# Design review: a minibinder for orotate phosphoribosyltransferase

The target is orotate phosphoribosyltransferase from Bacillus anthracis.

Target sequence: MKKEIASHLLEIGAVFLQPNDPFTWSSGMKSPIYCDNRLTLSYPKVRQTIAAGLEELIKEHFPTVEVIAGTATAGIAHAAWVSDRMDLPMCYVRSKAKGHGKGNQIEGKAEKGQKVVVVEDLISTGGSAITCVEALREAGCEVLGIVSIFTYELEAGKEKLEAANVASYSLSDYSALTEVAAEKGIIGQAETKKLQEWRKNPADEAWITA

Starting binder: RPLTPEERERARLRKKYSYQFLDMWEEYQKAYRELDDPEDLKELDEYFAYIYKMNKAIMRALR

Predicted structure:
């Protein structure tokens, strides 16, 4: 599954790898990778594979789930497809409340004691998904965990999720992506080394000359 | 060989400031996707450019 999803993301251009000619954000920050999984929405077969894979992760790791929650905005569509496949209620959680209090962050219905799985698009540091988890916990829900399409496998994200006491599983990850890219000849050994250095600490430009 | 106390402190500080930067980077990316006024986006880019410059200076100092 991990390599299949990574292959799809590369093929449709949802993920770009340019370690030797880095992508430059408008801020001037250089990155060897750009990920926009919103592009999967435009590819029916890809998004159907994603929905089936997320369903499989939830059934394997969180079989007692009662509600599917999407993280606004990128997670909403995927949560809708997963909840439809599983015949379960859905809600979604905004990054910020409409008014005072965290209870206004939830659209749809999430009730005290319900077992909820959060669906997210991308895990970088996990902050977006954790905000969703915290809003659901404040509403009295039992958050079983997070499922997502892709993770950068950043140590910062692993530590933040662990501190929030929430399990997380992704369909694909940075390791599978770089492996598939190497197998396809998109990157060589030198480029793979730069990509590995970036993942160790994206805040450090040491990867540029690795 | 085990790290010296000084080496351990430098590693701790690099991790601390790296994690703070990565949190701001995630928020920058979220805001970039949510805002649509070109002038607001330009201002956001300018603020994050300073954060990025500061992070580079900190990483260099803690090398």
């Amino acid at each position: 599954m991990k390599k299949e999803i990574a292959s799809h993301l590369l093929e449709i251009g949802a993920v770009f790898l340019q370690p030797n000619d880095p992508f430059t954000w408008s801020s001037g920050m250089k990155s060897p990778i750009y990920c926009d999984n919103r592009l999967t929405l435009s590819y029916p077969k890809v998004r159907q594979t994603i929905a089936a894979g997320l369903e499989e992760l939830i059934k394997e790791h969180f079989p007692t789930v009662e509600v599917i929650a999407g993280t606004a905005t990128a997670g909403i569509a995927h949560a809708a497809w997963v909840s439809d496949r599983m015949d379960l209620p859905m809600c979604y959680v905004r990054s910020k409340a409409k008014g005072h209090g965290k209870g206004n962050q939830i659209e749809g219905k999430a009730e005290k004691g319900q077992k909820v799985v959060v669906v997210e698009d991308l895990i970088s540091t996990g902050g977006s998904a954790i905000t969703c988890v915290e809003a659901l916990r404040e509403a009295g829900c039992e958050v079983l965990g997070i499922v997502s399409i892709f993770t950068y496998e950043l140590e910062a994200g692993k530590e933040k999720l662990e501190a929030a006491n929430v399990a997380s599983y992704s369909l694909s990850d940075y390791s599978a992506l770089t492996e598939v890219a190497a197998e396809k000849g998109i990157i060589g050994q030198a480029e793979t080394k730069k990509l590995q250095e970036w993942r160790k600490n994206p805040a450090d430009e040491a990867w540029i000359t690795a | 060989r085990p790290l010296t106390p000084e080496e351990r402190e430098r590693a701790r500080l690099r991790k601390k400031y790296s994690y703070q930067f990565l949190d701001m980077w995630e928020e920058y990316q979220k805001a970039y996707r949510e805002l649509d006024d070109p002038e607001d986006l330009k201002e956001l880019d300018e603020y994050f450019a300073y954060i990025y410059k500061m992070n580079k200076a900190i990483m260099r100092a803690l090398r």

Every structure and outcome here is a computational prediction, with nothing measured in a lab.

## Helix 1 and the start of helix 2

The P38E variant is predicted to keep the affinity of the starting binder, which remains the parent, the design to beat. Neither proline nor glutamate at this helix 2 position holds a contact with the target, so the added charge has no evident partner.

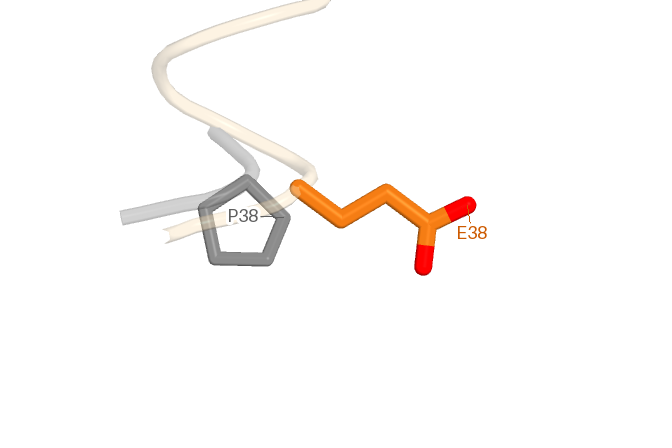
P38E, with the old side chain gray and the new one orange; target residues, blue in close-ups, are too distant to draw here. In every panel, a dashed line is a polar contact in that particular model; the discussion ignores those that don't recur across predictions.

The complex with the Y17F/L22E variant is modelled to bind about as tightly as the parent's. Binder position 17, in helix 1, stays off the target. Binder L22 rests against target P202 and A203, and glutamate retains only P202, perhaps through its methylene groups. Neither edit is kept.

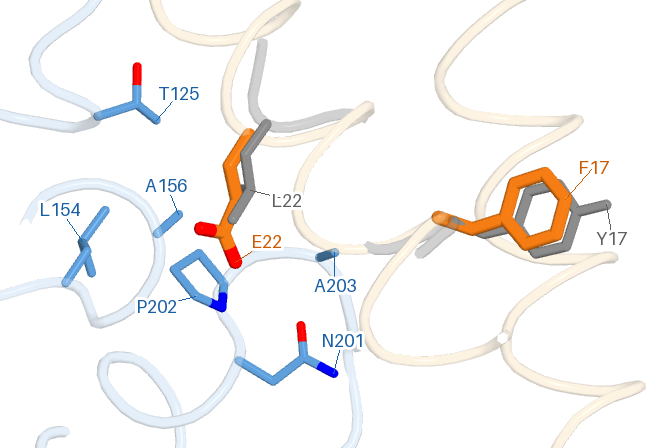
Y17F/L22E, with target residues including N201, P202 and A203.

Assuming the binder acquires Q20K/Y32H, the complex is expected to be about as stable as before. Binder position 20 has no lasting contact in either form, and histidine at 32 gives up only tyrosine's brush with target S26. The parent stands.

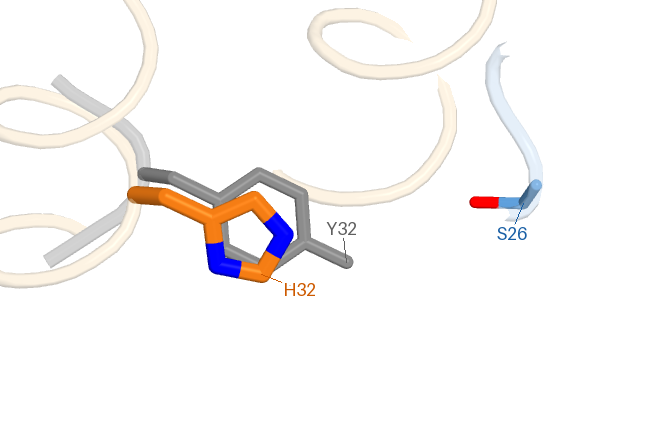
Y32H beside target S26.

E34L leaves a weaker predicted binder and is dropped. The helix 1 glutamate only grazes target S95, and leucine finds no partner. Elsewhere some contacts form and others lapse, including binder L22 against target P202, but these shifts do not clearly explain the loss.

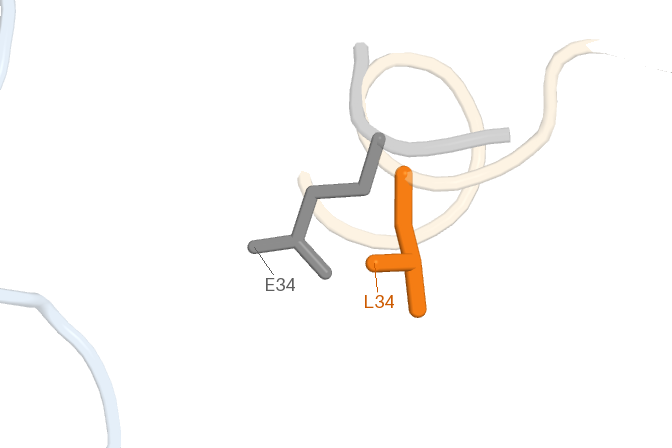
E34L, with the old binder laid onto the new pose and no target residue near enough to draw.

## The surfaces around target R38 and E159

The R33K variant is predicted to roughly match the parent's affinity and is not retained. Binder R33 lies against target R38, placing two positive charges together. Lysine keeps that packing and adds backbone-mediated hydrogen bonds with target C35 and R38, but it is still positive, which may limit any benefit.

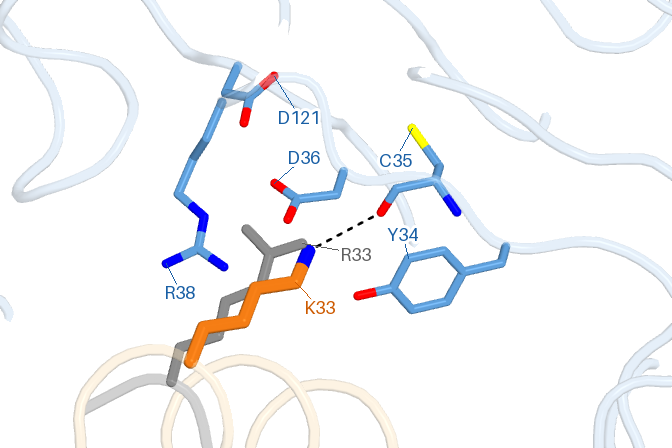
R33K among target Y34, C35, D36 and R38.

The modelled complex with Y19D/K30R binds less tightly than the parent's, so the candidate is set aside. Binder Y19 covers target A156 and E159 and hydrogen-bonds to the latter. Aspartate loses all of this and puts a negative charge beside that glutamate. Binder position 30 skims target S128 as either lysine or arginine. Y19D is thus the likelier cause, though it is not tested alone.

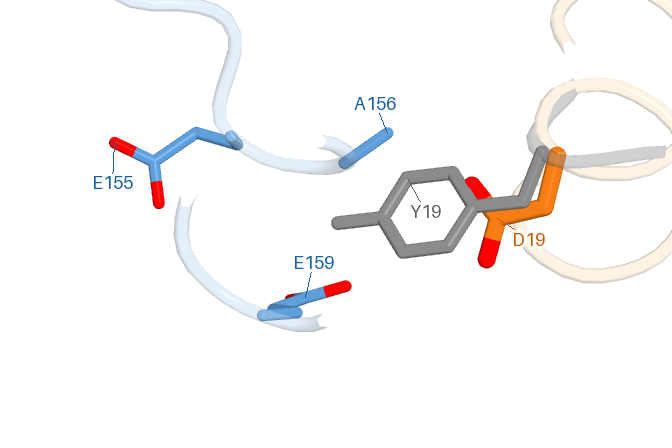
Y19D facing target E155, A156 and E159.

With K30R/R33F/Y50P, the complex is expected to be more stable, and this candidate becomes the parent. Binder F33 removes the like-charge pairing with target R38, packs against target W25, Y34, D36 and R38, and hydrogen-bonds to R38 through its backbone. Binder R30 now settles against target S128, while position 50, in helix 2, stays out of contact. A neutral ring plausibly suits this aromatic and charged patch better than a cation, but credit cannot be divided among the three edits.

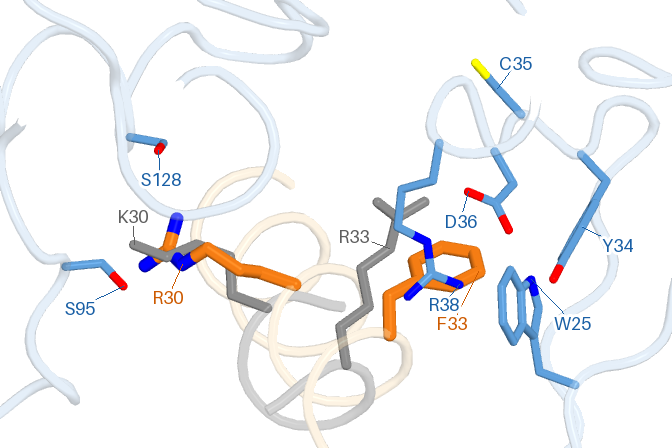
K30R/R33F, with target residues including W25, Y34, D36, R38 and S128.

Y19F/F48I leaves a far weaker predicted binder, and both edits are discarded. Binder F19 still lies against target A156 and E159 and also reaches E155, but lacks the hydroxyl that bonded to E159. On helix 2, binder F48 spans target S27 and M29, whereas the smaller, branched isoleucine reaches only S27. Binder W25 also loses target W198. The missing hydrogen bond, the thinner packing or both could be responsible.

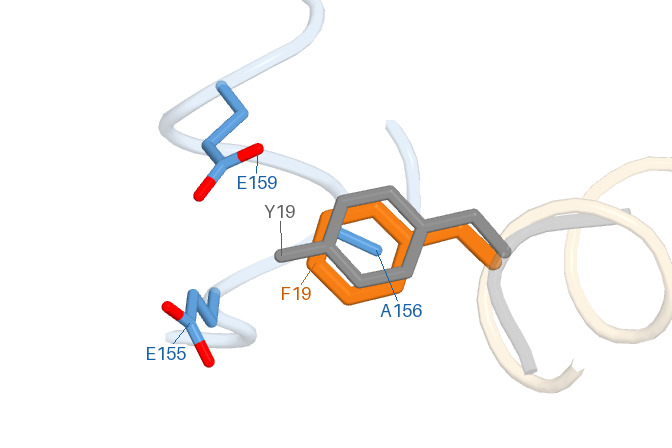
Y19F beside target E155, A156 and E159.

## The segment from target W25 to M29

The Y32M/D45Q/N55Y variant is predicted to lose a great deal of affinity and is not carried forward. In the parent, binder Y32 leans on target W25, binder D45 hydrogen-bonds to target S26, and binder N55 bonds to the backbone of target A203. Larger side chains might disrupt those two polar contacts, but the candidate cannot be placed on the target reliably, so its own contacts are unknown.

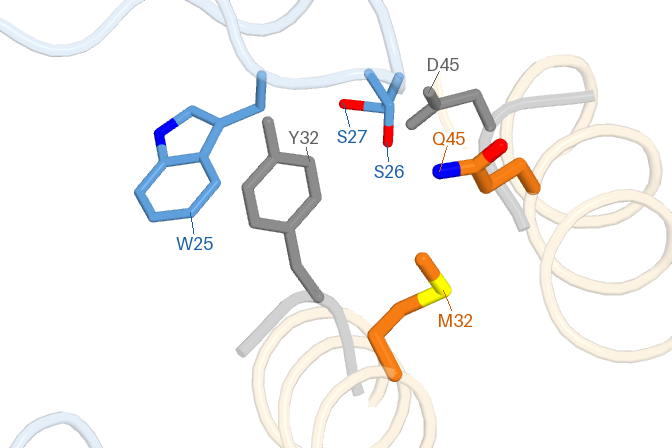
Y32M/D45Q with target W25, S26 and S27.

The complex with the Y32H variant is computed to bind slightly more tightly, making it the parent. Histidine keeps tyrosine's contact with target W25. Binder W25 gains target S124, T125 and L154, although a few contacts lapse, including binder F33 with target W25. The smaller ring may let helix 1 settle differently. The same edit brought no gain alongside Q20K, but in that earlier background the histidine did not engage the target.

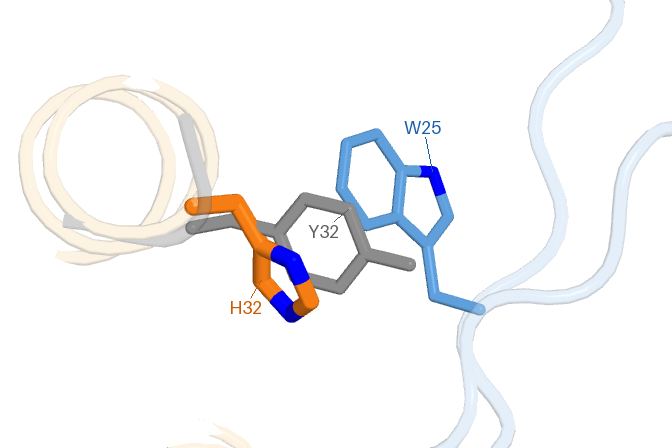
Y32H next to target W25.

If the binder takes on E27A/H32M/Y47E, the complex is expected to be less stable, so the parent stays. Binder positions 27 and 47 remain out of contact. Methionine at 32 scarcely reaches target W25, and binder W25 loses target S124, T125 and Y152. Both candidates carrying M32 fare worse, suggesting that a ring fits better here, although each includes other edits.

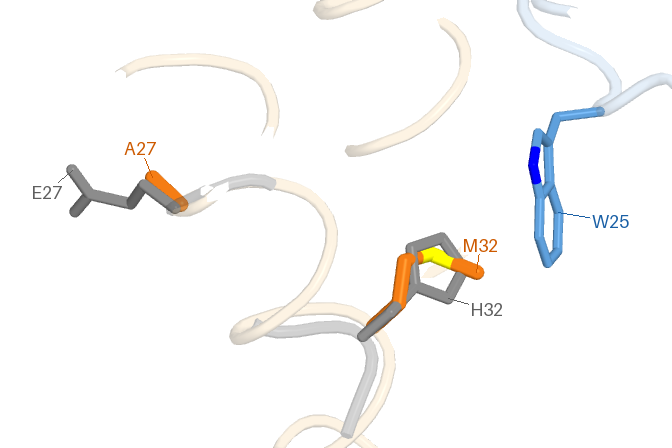
E27A/H32M with target W25.

## Helix 2 and the binder's tail

E43A/R60E leaves a stronger predicted binder, which becomes the parent. Neither helix 2 position holds a target contact before or after. Binder K56, however, moves from simple packing against target E205 to a salt bridge with it. An indirect effect on the helix is possible, but the contacts do not show which edit matters or how.

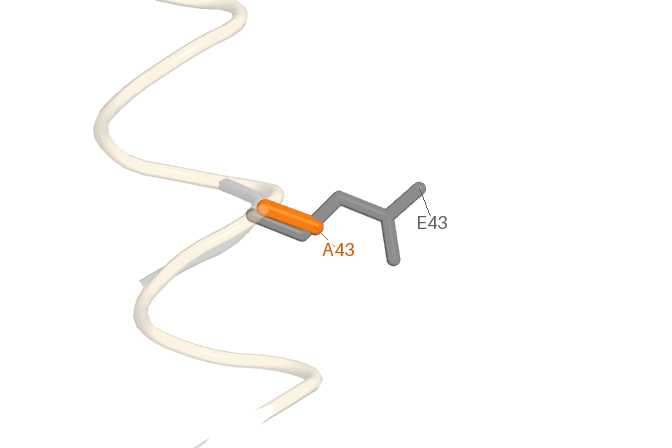
E43A, with no target residue close enough to draw.

The R63Q variant is expected to keep about the parent's affinity and is not adopted. The binder's terminal arginine forms a salt bridge with target D204, which neutral glutamine gives up. Either that bridge contributes little, or new contacts, such as binder R30 pairing with target E120, offset it.

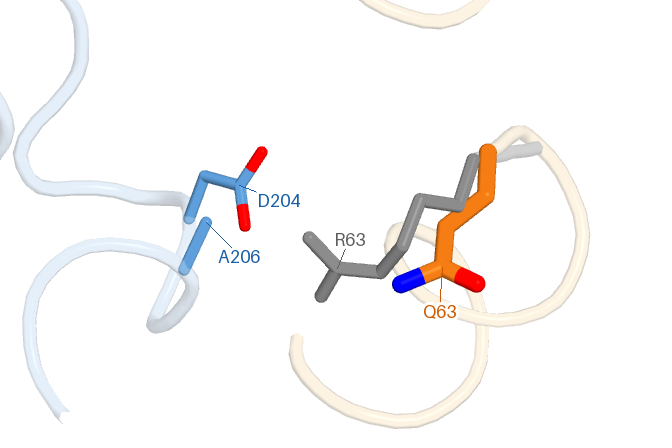
R63Q near target D204 and A206.

The complex with the D40E variant is modelled to bind more tightly than the parent's, and the edit is kept. It lengthens a helix 2 side chain without changing its charge, and neither form holds a target contact. Binder Y28 gains a hydrogen bond to the backbone of target S27, which may help, though its link to the edit is unclear.

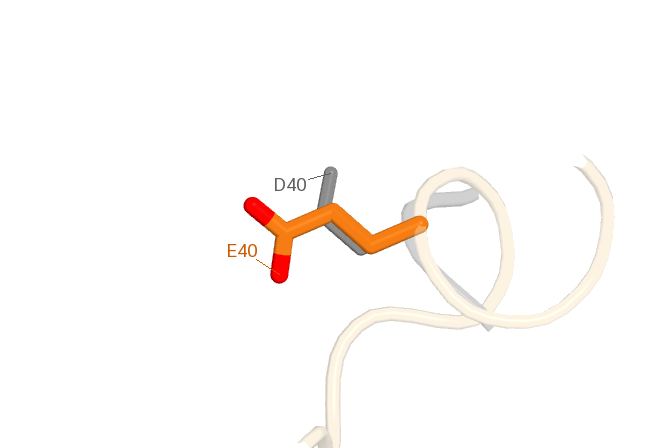
D40E, with no target residue within drawing distance.

## The whole interface

The best design carries K30R/Y32H/R33F/D40E/E43A/Y50P/R60E. It is predicted to bind far better than the starting binder, with moderate confidence in the modelled interface.

Final binder: RPLTPEERERARLRKKYSYQFLDMWEEYQRAHFELDDPEELKALDEYFAPIYKMNKAIMEALR

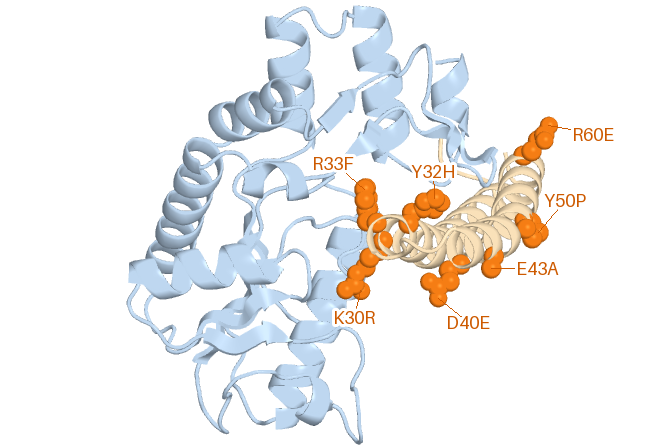
The final complex, with the target pale blue, the binder pale orange and side chains that differ from the start as orange spheres.

The predictions favor an aromatic face on helix 1. Binder W25 sits among target M29, Y152, L154, W198 and their neighbours. Binder Y28 and H32 meet target W25, and an uncharged ring at binder position 33 covers target Y34, D36 and R38. From helix 2, binder F48 and Y52 cover target S27 through M29.

Polar contacts surround this core. Binder K15 and the Y19 hydroxyl engage target E159, while binder R14, D23 and K56 pair with target D204, K160 and E205, respectively. Binder E26 hydrogen-bonds to target S124 and T125, and binder N55 to the backbone of target A203. Many of these positions are never varied, so their importance is inferred from the model.

The predictions argue against leucine at binder position 34. More tentatively, because the edits come in groups, they disfavor an acid or a missing hydroxyl at 19, methionine at 32, a cation at 33, a smaller side chain at 48, and bulkier ones at 45 and 55. They favor keeping the rings and their polar border, together with A43, E40 and E60 on helix 2, although these three make no steady contact with the target.